Q: The target is a ubiquitin-like domain-containing protein from Actinomycetes, possibly just one domain of it: MSNAPDQQSEPGKPDQPGSTLEVTVLSPRHPDPVPFSFPNAMTVGEAAQIVADAFGYAPGTPTFKNAAGEVLDRGKPLRGEHVRDGDVLEFVDVGGGV

The starting binder is a nanobody: QVQLVESGGGSVQAGGSLRLSCAASGRTSYVLSTAWFRQAPGKERENVAVIRLSDGSAYYAESVKGRFTISRDNAKNTVYLQMNSLKPEDTAVYYCAAAPSPITSTVRESWFLYWGQGTQVTVSS

A model of the two together, with the target as the first chain:
């Protein structure tokens, strides 16, 4: 039976083909969620910096929160923080300005 | 950062053709989809076409299907809009815009984070 349409039916092992994650980023600076695609081996910090630059944030040490409210470790790959296709991430501008 | 520069705009009689170009420079590896939008005087800006750069899949607004073709040359970091059978209602400023995700169907303007300055297209009757 192939009628398992939810995201839970494809649990995460690293995706070899394409090697990318498609996520939706929420930010206080943007009224709408914005989809981004990142290499799954990219670090959280690198991905957050791309988002910060795209949204015009000042220099800082940005990261994300996942849907569970956990702040992701900037030093780990997105896949190492268990980010999956379709995840919603909240942009967090930690340490900026000080 | 990503810079987009449009060219190829101009004036043409109805029934004519124009080809617009959108050249991307800077950190172009973050550009995963490129779209053309247009804004006529007194109207809201609307999507005309979008192309996913990885495989060239393209999607069009209904008002331009069959007349406009979006294409890409990834080696030149350039996207084109071939506009045929032009009508006076195609008169607008045309913008190219880039998104950091592959677009598969429906387009929202807010997904496009990098924008060119626009090029005028005028179609006279």
């Amino acid at each position: 039976m192939s009628n398992a349409p939810d995201q839970q039916s494809e649990p995460g092992k690293p995706d070899q083909p394409g090697s990318t994650l498609e996520v939706t980023v929420l930010s206080p600076r943007h009224p709408d969620p914005v989809p981004f695609s990142f290499p799954n081996a990219m670090t959280v910090g690198e991905a957050a910096q791309i988002v910060a630059d795209a949204f015009g944030y000042a220099p800082g040490t940005p990261t994300f929160k996942n849907a569970a409210g956990e702040v992701l470790d900037r030093g780990k790959p997105l896949r190492g923080e268990h980010v999956r296709d379709g995840d919603v991430l909240e942009f967090v501008d930690v340490g900026g300005g000080v | 950062q990503v810079q987009l520069v449009e060219s190829g705009g101009g004036s043409v009689q109805a029934g004519g053709s124009l080809r617009l170009s959108c050249a991307a420079s800077g950190r172009t590896s973050y550009v995963l989809s490129t779209a053309w939008f247009r804004q006529a005087p007194g109207k809201e800006r609307e999507n005309v076409a979008v192309i996913r750069l990885s495989d060239g899949s393209a999607y069009y607004a209904e008002s331009v299907k069959g007349r406009f073709t979006i294409s890409r040359d990834n080696a030149k970091n350039t996207v084109y809009l071939q506009m045929n059978s032009l009508k006076p209602e195609d008169t607008a400023v045309y913008y190219c815009a880039a998104a950091p995700s592959p677009i598969t169907s429906t387009v929202r303007e807010s997904w496009f984070l990098y924008w060119g300055q626009g090029t005028q297209v005028t179609v006279s009757s």

Where do they meet?

A: The site spans a target strand from Val34 to Ser37, a loop carrying His30 and Asp32, and helical residues including Ile50, Ala54 and Phe55. The nanobody, numbered sequentially along its chain, uses mainly its CDR3 loop. Every structure and outcome here is a computed view of the interface rather than a laboratory measurement.

Q: Binder Leu113 rests against target His30, Val34, Phe36, Ala54 and Phe55. Would ordering Leu113Arg give me a better binder?

A: No, a far worse one is predicted, with no reliable placement on the target. This largely hydrophobic patch probably cannot accommodate a charge.

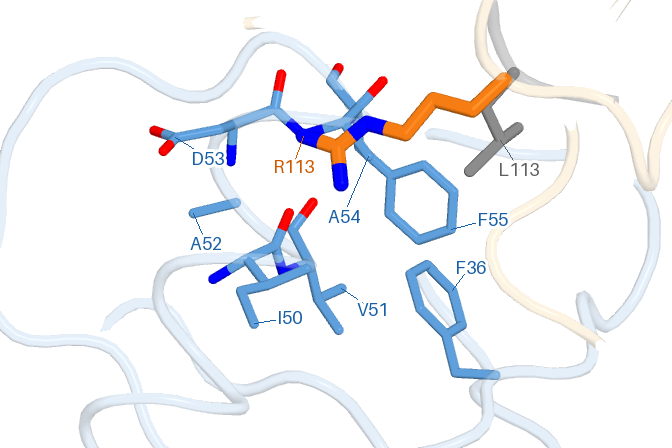
Leu113Arg overlaid on the parent's pose near target Phe36, Ala54 and Phe55, with the old side chain gray, the new orange and target residues blue. Throughout, dashed lines are the polar contacts of just the one model drawn; the discussion ignores those that don't recur across predictions.

Q: Binder Ser101 hydrogen-bonds to the target's Pro35 backbone and touches Pro35 and Phe36. Is Ser101Leu favourable?

A: No, it is predicted to be strongly unfavourable, and no convincing pose emerges. Leucine lacks the hydroxyl and may crowd the strand.

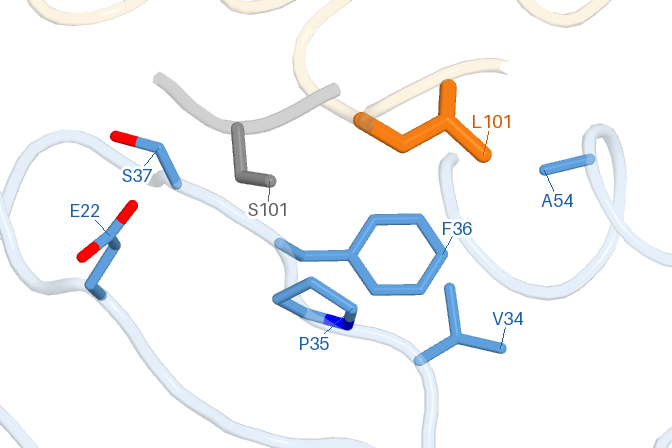
Ser101Leu beside target Glu22, Pro35 and Phe36.

Q: Does the smaller Ser101Val, replacing those same contacts, improve binding, or is it a liability?

A: It's a severe predicted liability, again without a dependable pose. That suggests the hydroxyl matters as well as size.

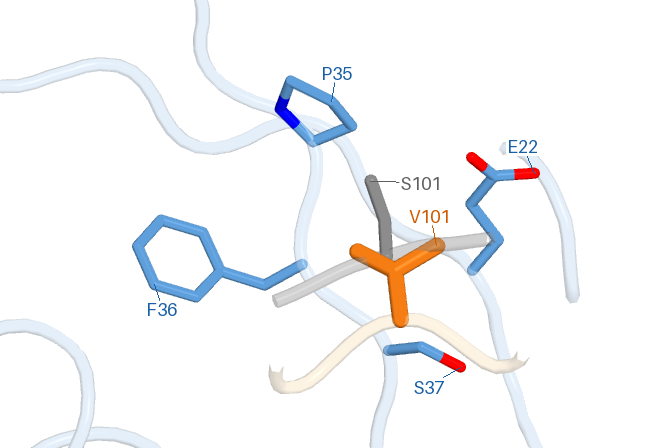
Ser101Val beside target Pro35, Phe36 and Ser37.

Q: Binder Pro100 touches target Phe36 and shares a backbone hydrogen bond with Ser37. Tell me whether Pro100Phe affects binding.

A: It seems to: predicted binding improves, making this the parent, the design later rounds build on. Phenylalanine keeps both contacts and reaches target Ile50 and Ala54, plausibly covering more hydrophobic surface. Binder Tyr114 also gains a hydrogen bond to the target's Asp53 backbone.

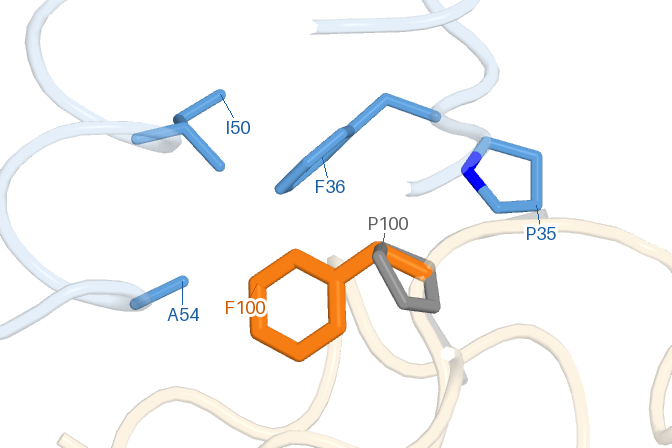
Pro100Phe among target Phe36, Ile50 and Ala54.

Q: Binder Thr104, in CDR3, has no lasting target contact. Does Thr104Asp give the target a stronger partner?

A: No, an equivalent one is expected, so the parent stays. Aspartate finds no steady contact either, and binder Leu113 loses touch with target Phe36 at no evident cost.

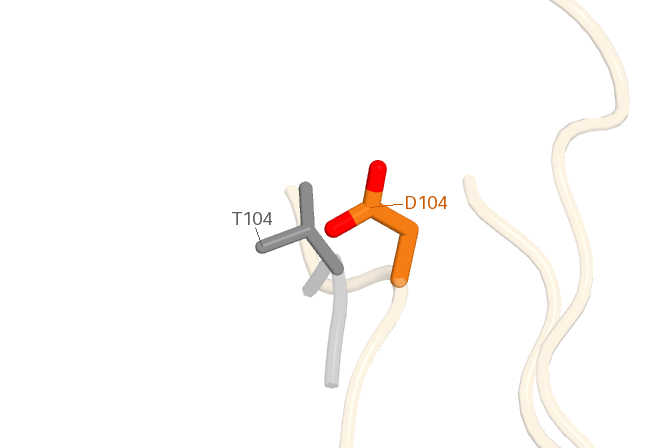
Thr104Asp, with no target residue close enough to draw.

Q: Binder Ser57, in CDR2, also lacks a steady contact. Would Ser57Arg give me a better binder?

A: No, the prediction is about level, and the parent is kept. Even the long arginine forms no consistent interaction.

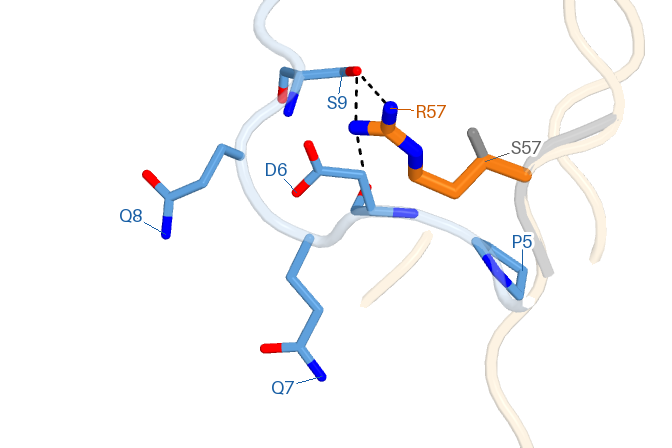
Ser57Arg, with the parent overlaid on the new pose, near target Pro5 to Ser9.

Q: Binder Ser110 touches target Asp32 and hydrogen-bonds to it. Is Ser110Phe a favourable change?

A: No, it is modelled as unfavourable. The ring still meets Asp32 but cannot make the hydrogen bond, probably a poor trade beside a carboxylate.

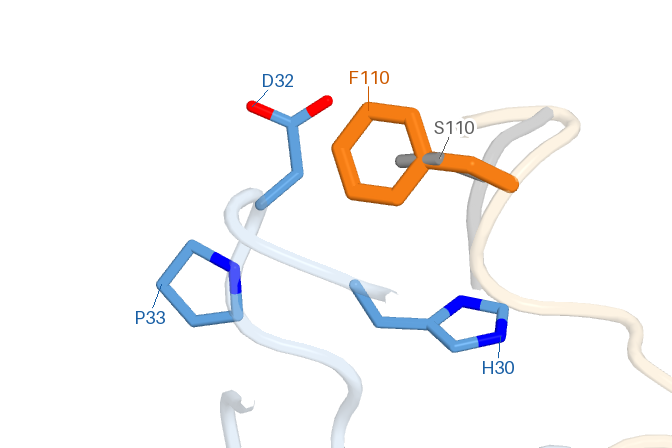
Ser110Phe beside target His30, Asp32 and Pro33.

Q: Binder Leu32, in CDR1, only grazes target Ser37. Does Leu32Thr help, or is it a liability?

A: Neither; it's predicted to be neutral and is not kept. The pose shifts, but threonine also just brushes Ser37, suggesting a peripheral position.

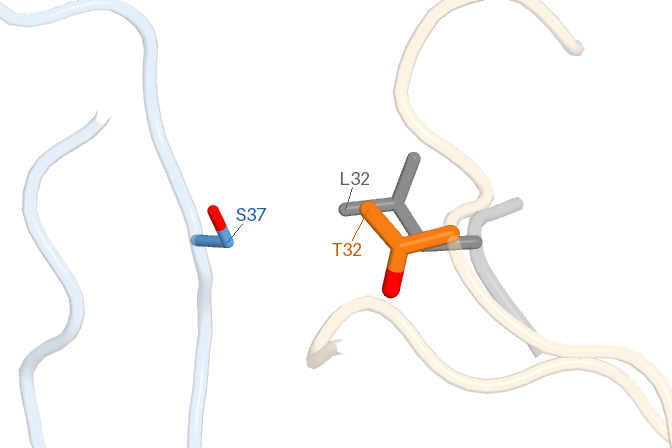
Leu32Thr beside target Ser37.

Q: In this parent, binder Ser101 hydrogen-bonds to target Glu22 and lies against Pro35 and Phe36. Does Ser101Arg affect binding?

A: It seems to: predicted binding weakens sharply. Arginine keeps that packing and forms a salt bridge with Glu22, while binder Leu113 loses target Phe36. That loss is harmless with Thr104Asp, so the contacts alone don't explain the drop. Bulk may be the problem.

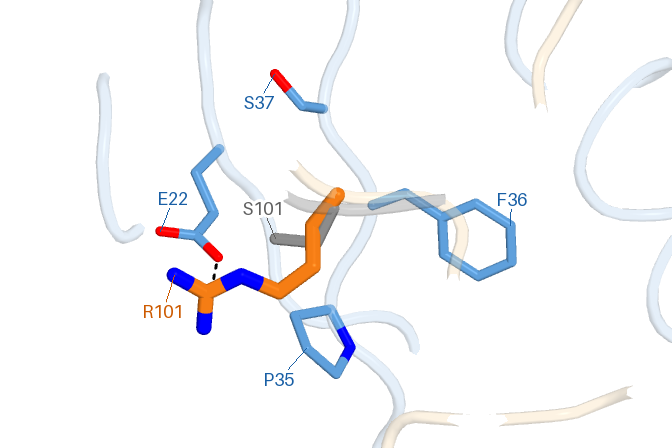
Ser101Arg beside target Glu22, Pro35 and Phe36.

Q: Binder Phe100 contacts target Phe36, Ile50 and Ala54, with its backbone bonded to Ser37. Does Phe100Lys make a stronger partner?

A: No, a much weaker one is predicted, and its placement is uncertain. Burying lysine's charge among these nonpolar residues is probably costly.

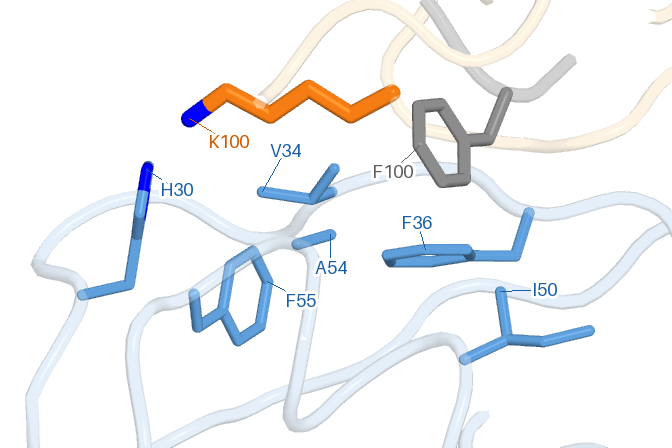
Phe100Lys among target Phe36, Ile50 and Ala54.

Q: Binder Leu113 still meets target His30, Val34, Phe36, Ala54 and Phe55. Would Leu113Arg give me a better binder on this parent?

A: No, again a far worse one by prediction, with no trustworthy pose. Having phenylalanine at binder position 100 apparently cannot offset a charge here.

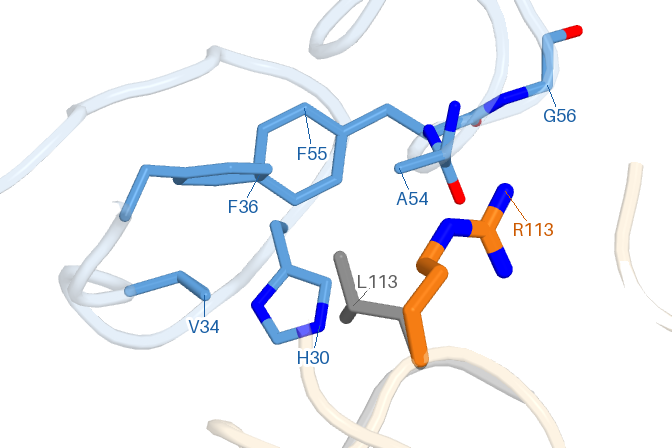
Leu113Arg overlaid on the parent's pose near target Val34, Phe36 and Phe55.

Q: Binder Pro102 leans on target Ser37. Is Pro102Lys favourable?

A: Yes, it is predicted to be favourable and becomes the parent. Lysine hydrogen-bonds to target Thr20 and makes a backbone hydrogen bond with Ser37, though binder Tyr114 loses its bond to target Asp53. A flexible polar residue seems to suit these polar strand residues better than proline.

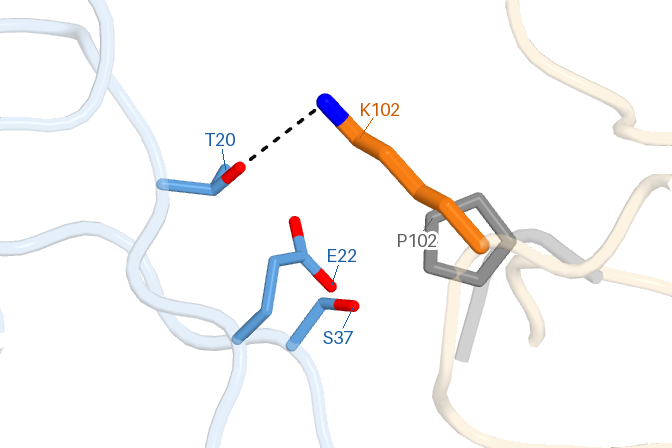
Pro102Lys beside target Thr20, Glu22 and Ser37.

Q: Binder Ser110 still touches and hydrogen-bonds to target Asp32. Does Ser110Tyr improve binding, or is it a liability?

A: It's a predicted liability. Tyrosine lies against target Asp32 and Pro33 without the hydrogen bond, and binder Leu113 loses target Phe36. As with phenylalanine, a large ring seems unable to replace serine's close-set hydroxyl.

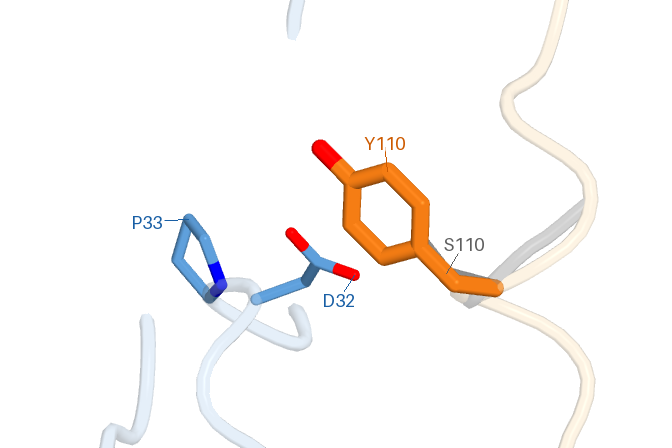
Ser110Tyr, with the parent overlaid on the new pose, near target Asp32 and Pro33.

Q: Binder Ser101 now bonds to the target's Pro35 backbone and touches Pro35 and Phe36. Tell me whether Ser101Leu affects binding in this setting.

A: It seems to: modelled binding weakens. Leucine touches target Glu22 and Pro35, but the hydrogen bond is gone. Binder Ser110 also loses its bond to target Asp32, and binder Leu113 its contact with target Phe36, suggesting that bulk here unsettles the loop.

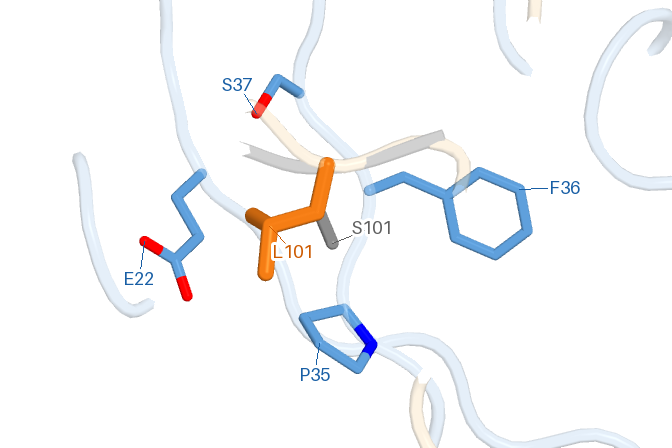
Ser101Leu beside target Glu22, Pro35 and Phe36.

Q: Binder Leu113 currently sits against target Val34, Phe36 and Phe55. Does Leu113Lys give the target a stronger partner?

A: No, a far weaker one is expected, with no settled pose. Lysine fares like arginine, supporting the idea that this patch rejects positive charge.

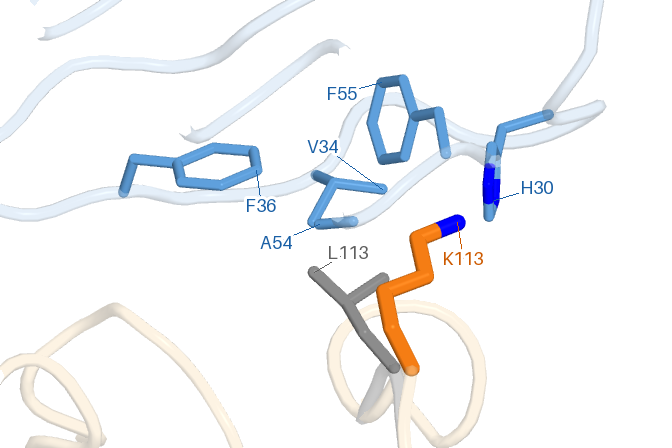
Leu113Lys overlaid on the parent's pose near target Val34, Phe36 and Phe55.

Q: Binder Phe100 still touches target Phe36, Ile50 and Ala54 and pairs with the Ser37 backbone. Would ordering Phe100Leu give me a better binder?

A: Yes, a better one is predicted, and the substitution is kept. Leucine retains only the Phe36 contact and the backbone bond, so the contacts don't explain the gain. It may fit more comfortably than either rigid proline or a bulky ring.

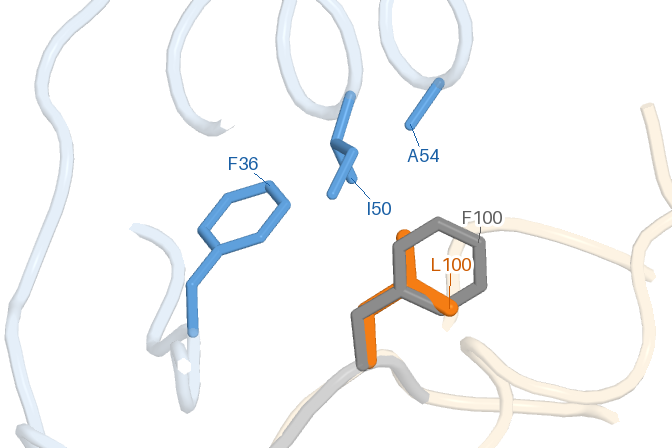
Phe100Leu among target Phe36, Ile50 and Ala54.

Q: Which design is best overall?

A: The one carrying Pro100Leu+Pro102Lys, predicted to be far better than the start, with a confidently modelled interface: QVQLVESGGGSVQAGGSLRLSCAASGRTSYVLSTAWFRQAPGKERENVAVIRLSDGSAYYAESVKGRFTISRDNAKNTVYLQMNSLKPEDTAVYYCAAALSKITSTVRESWFLYWGQGTQVTVSS

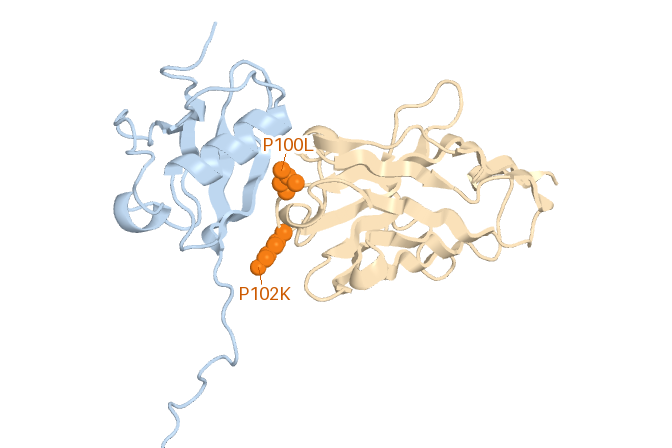
The final complex, with the target pale blue, the binder pale orange and the side chains from Pro100Leu+Pro102Lys as orange spheres.

Q: What does this target want from a binder?

A: The predictions favour hydrophobic side chains around target Phe36, with leucine the best tried at both binder positions 100 and 113. They favour small hydrogen-bonding serines at binder 101 and 110, facing the target's Pro35 backbone and Asp32, and lysine at binder 102, reaching target Thr20. Backbone hydrogen bonds tie binder 100 and 102 to target Ser37.

Around this core, binder Arg27 and Arg108 form salt bridges with target Asp53 and Asp32, while binder Tyr30, Trp111 and Tyr114 touch target Ile50, Pro35 and Ala54, respectively. No round tests those residues, and the substitutions at binder 32, 57 and 104 make little predicted difference.

On the binder, the predictions argue against positive charge at 100 or 113, aromatic rings at 110, and larger replacements for Ser101, even one that offers a salt bridge.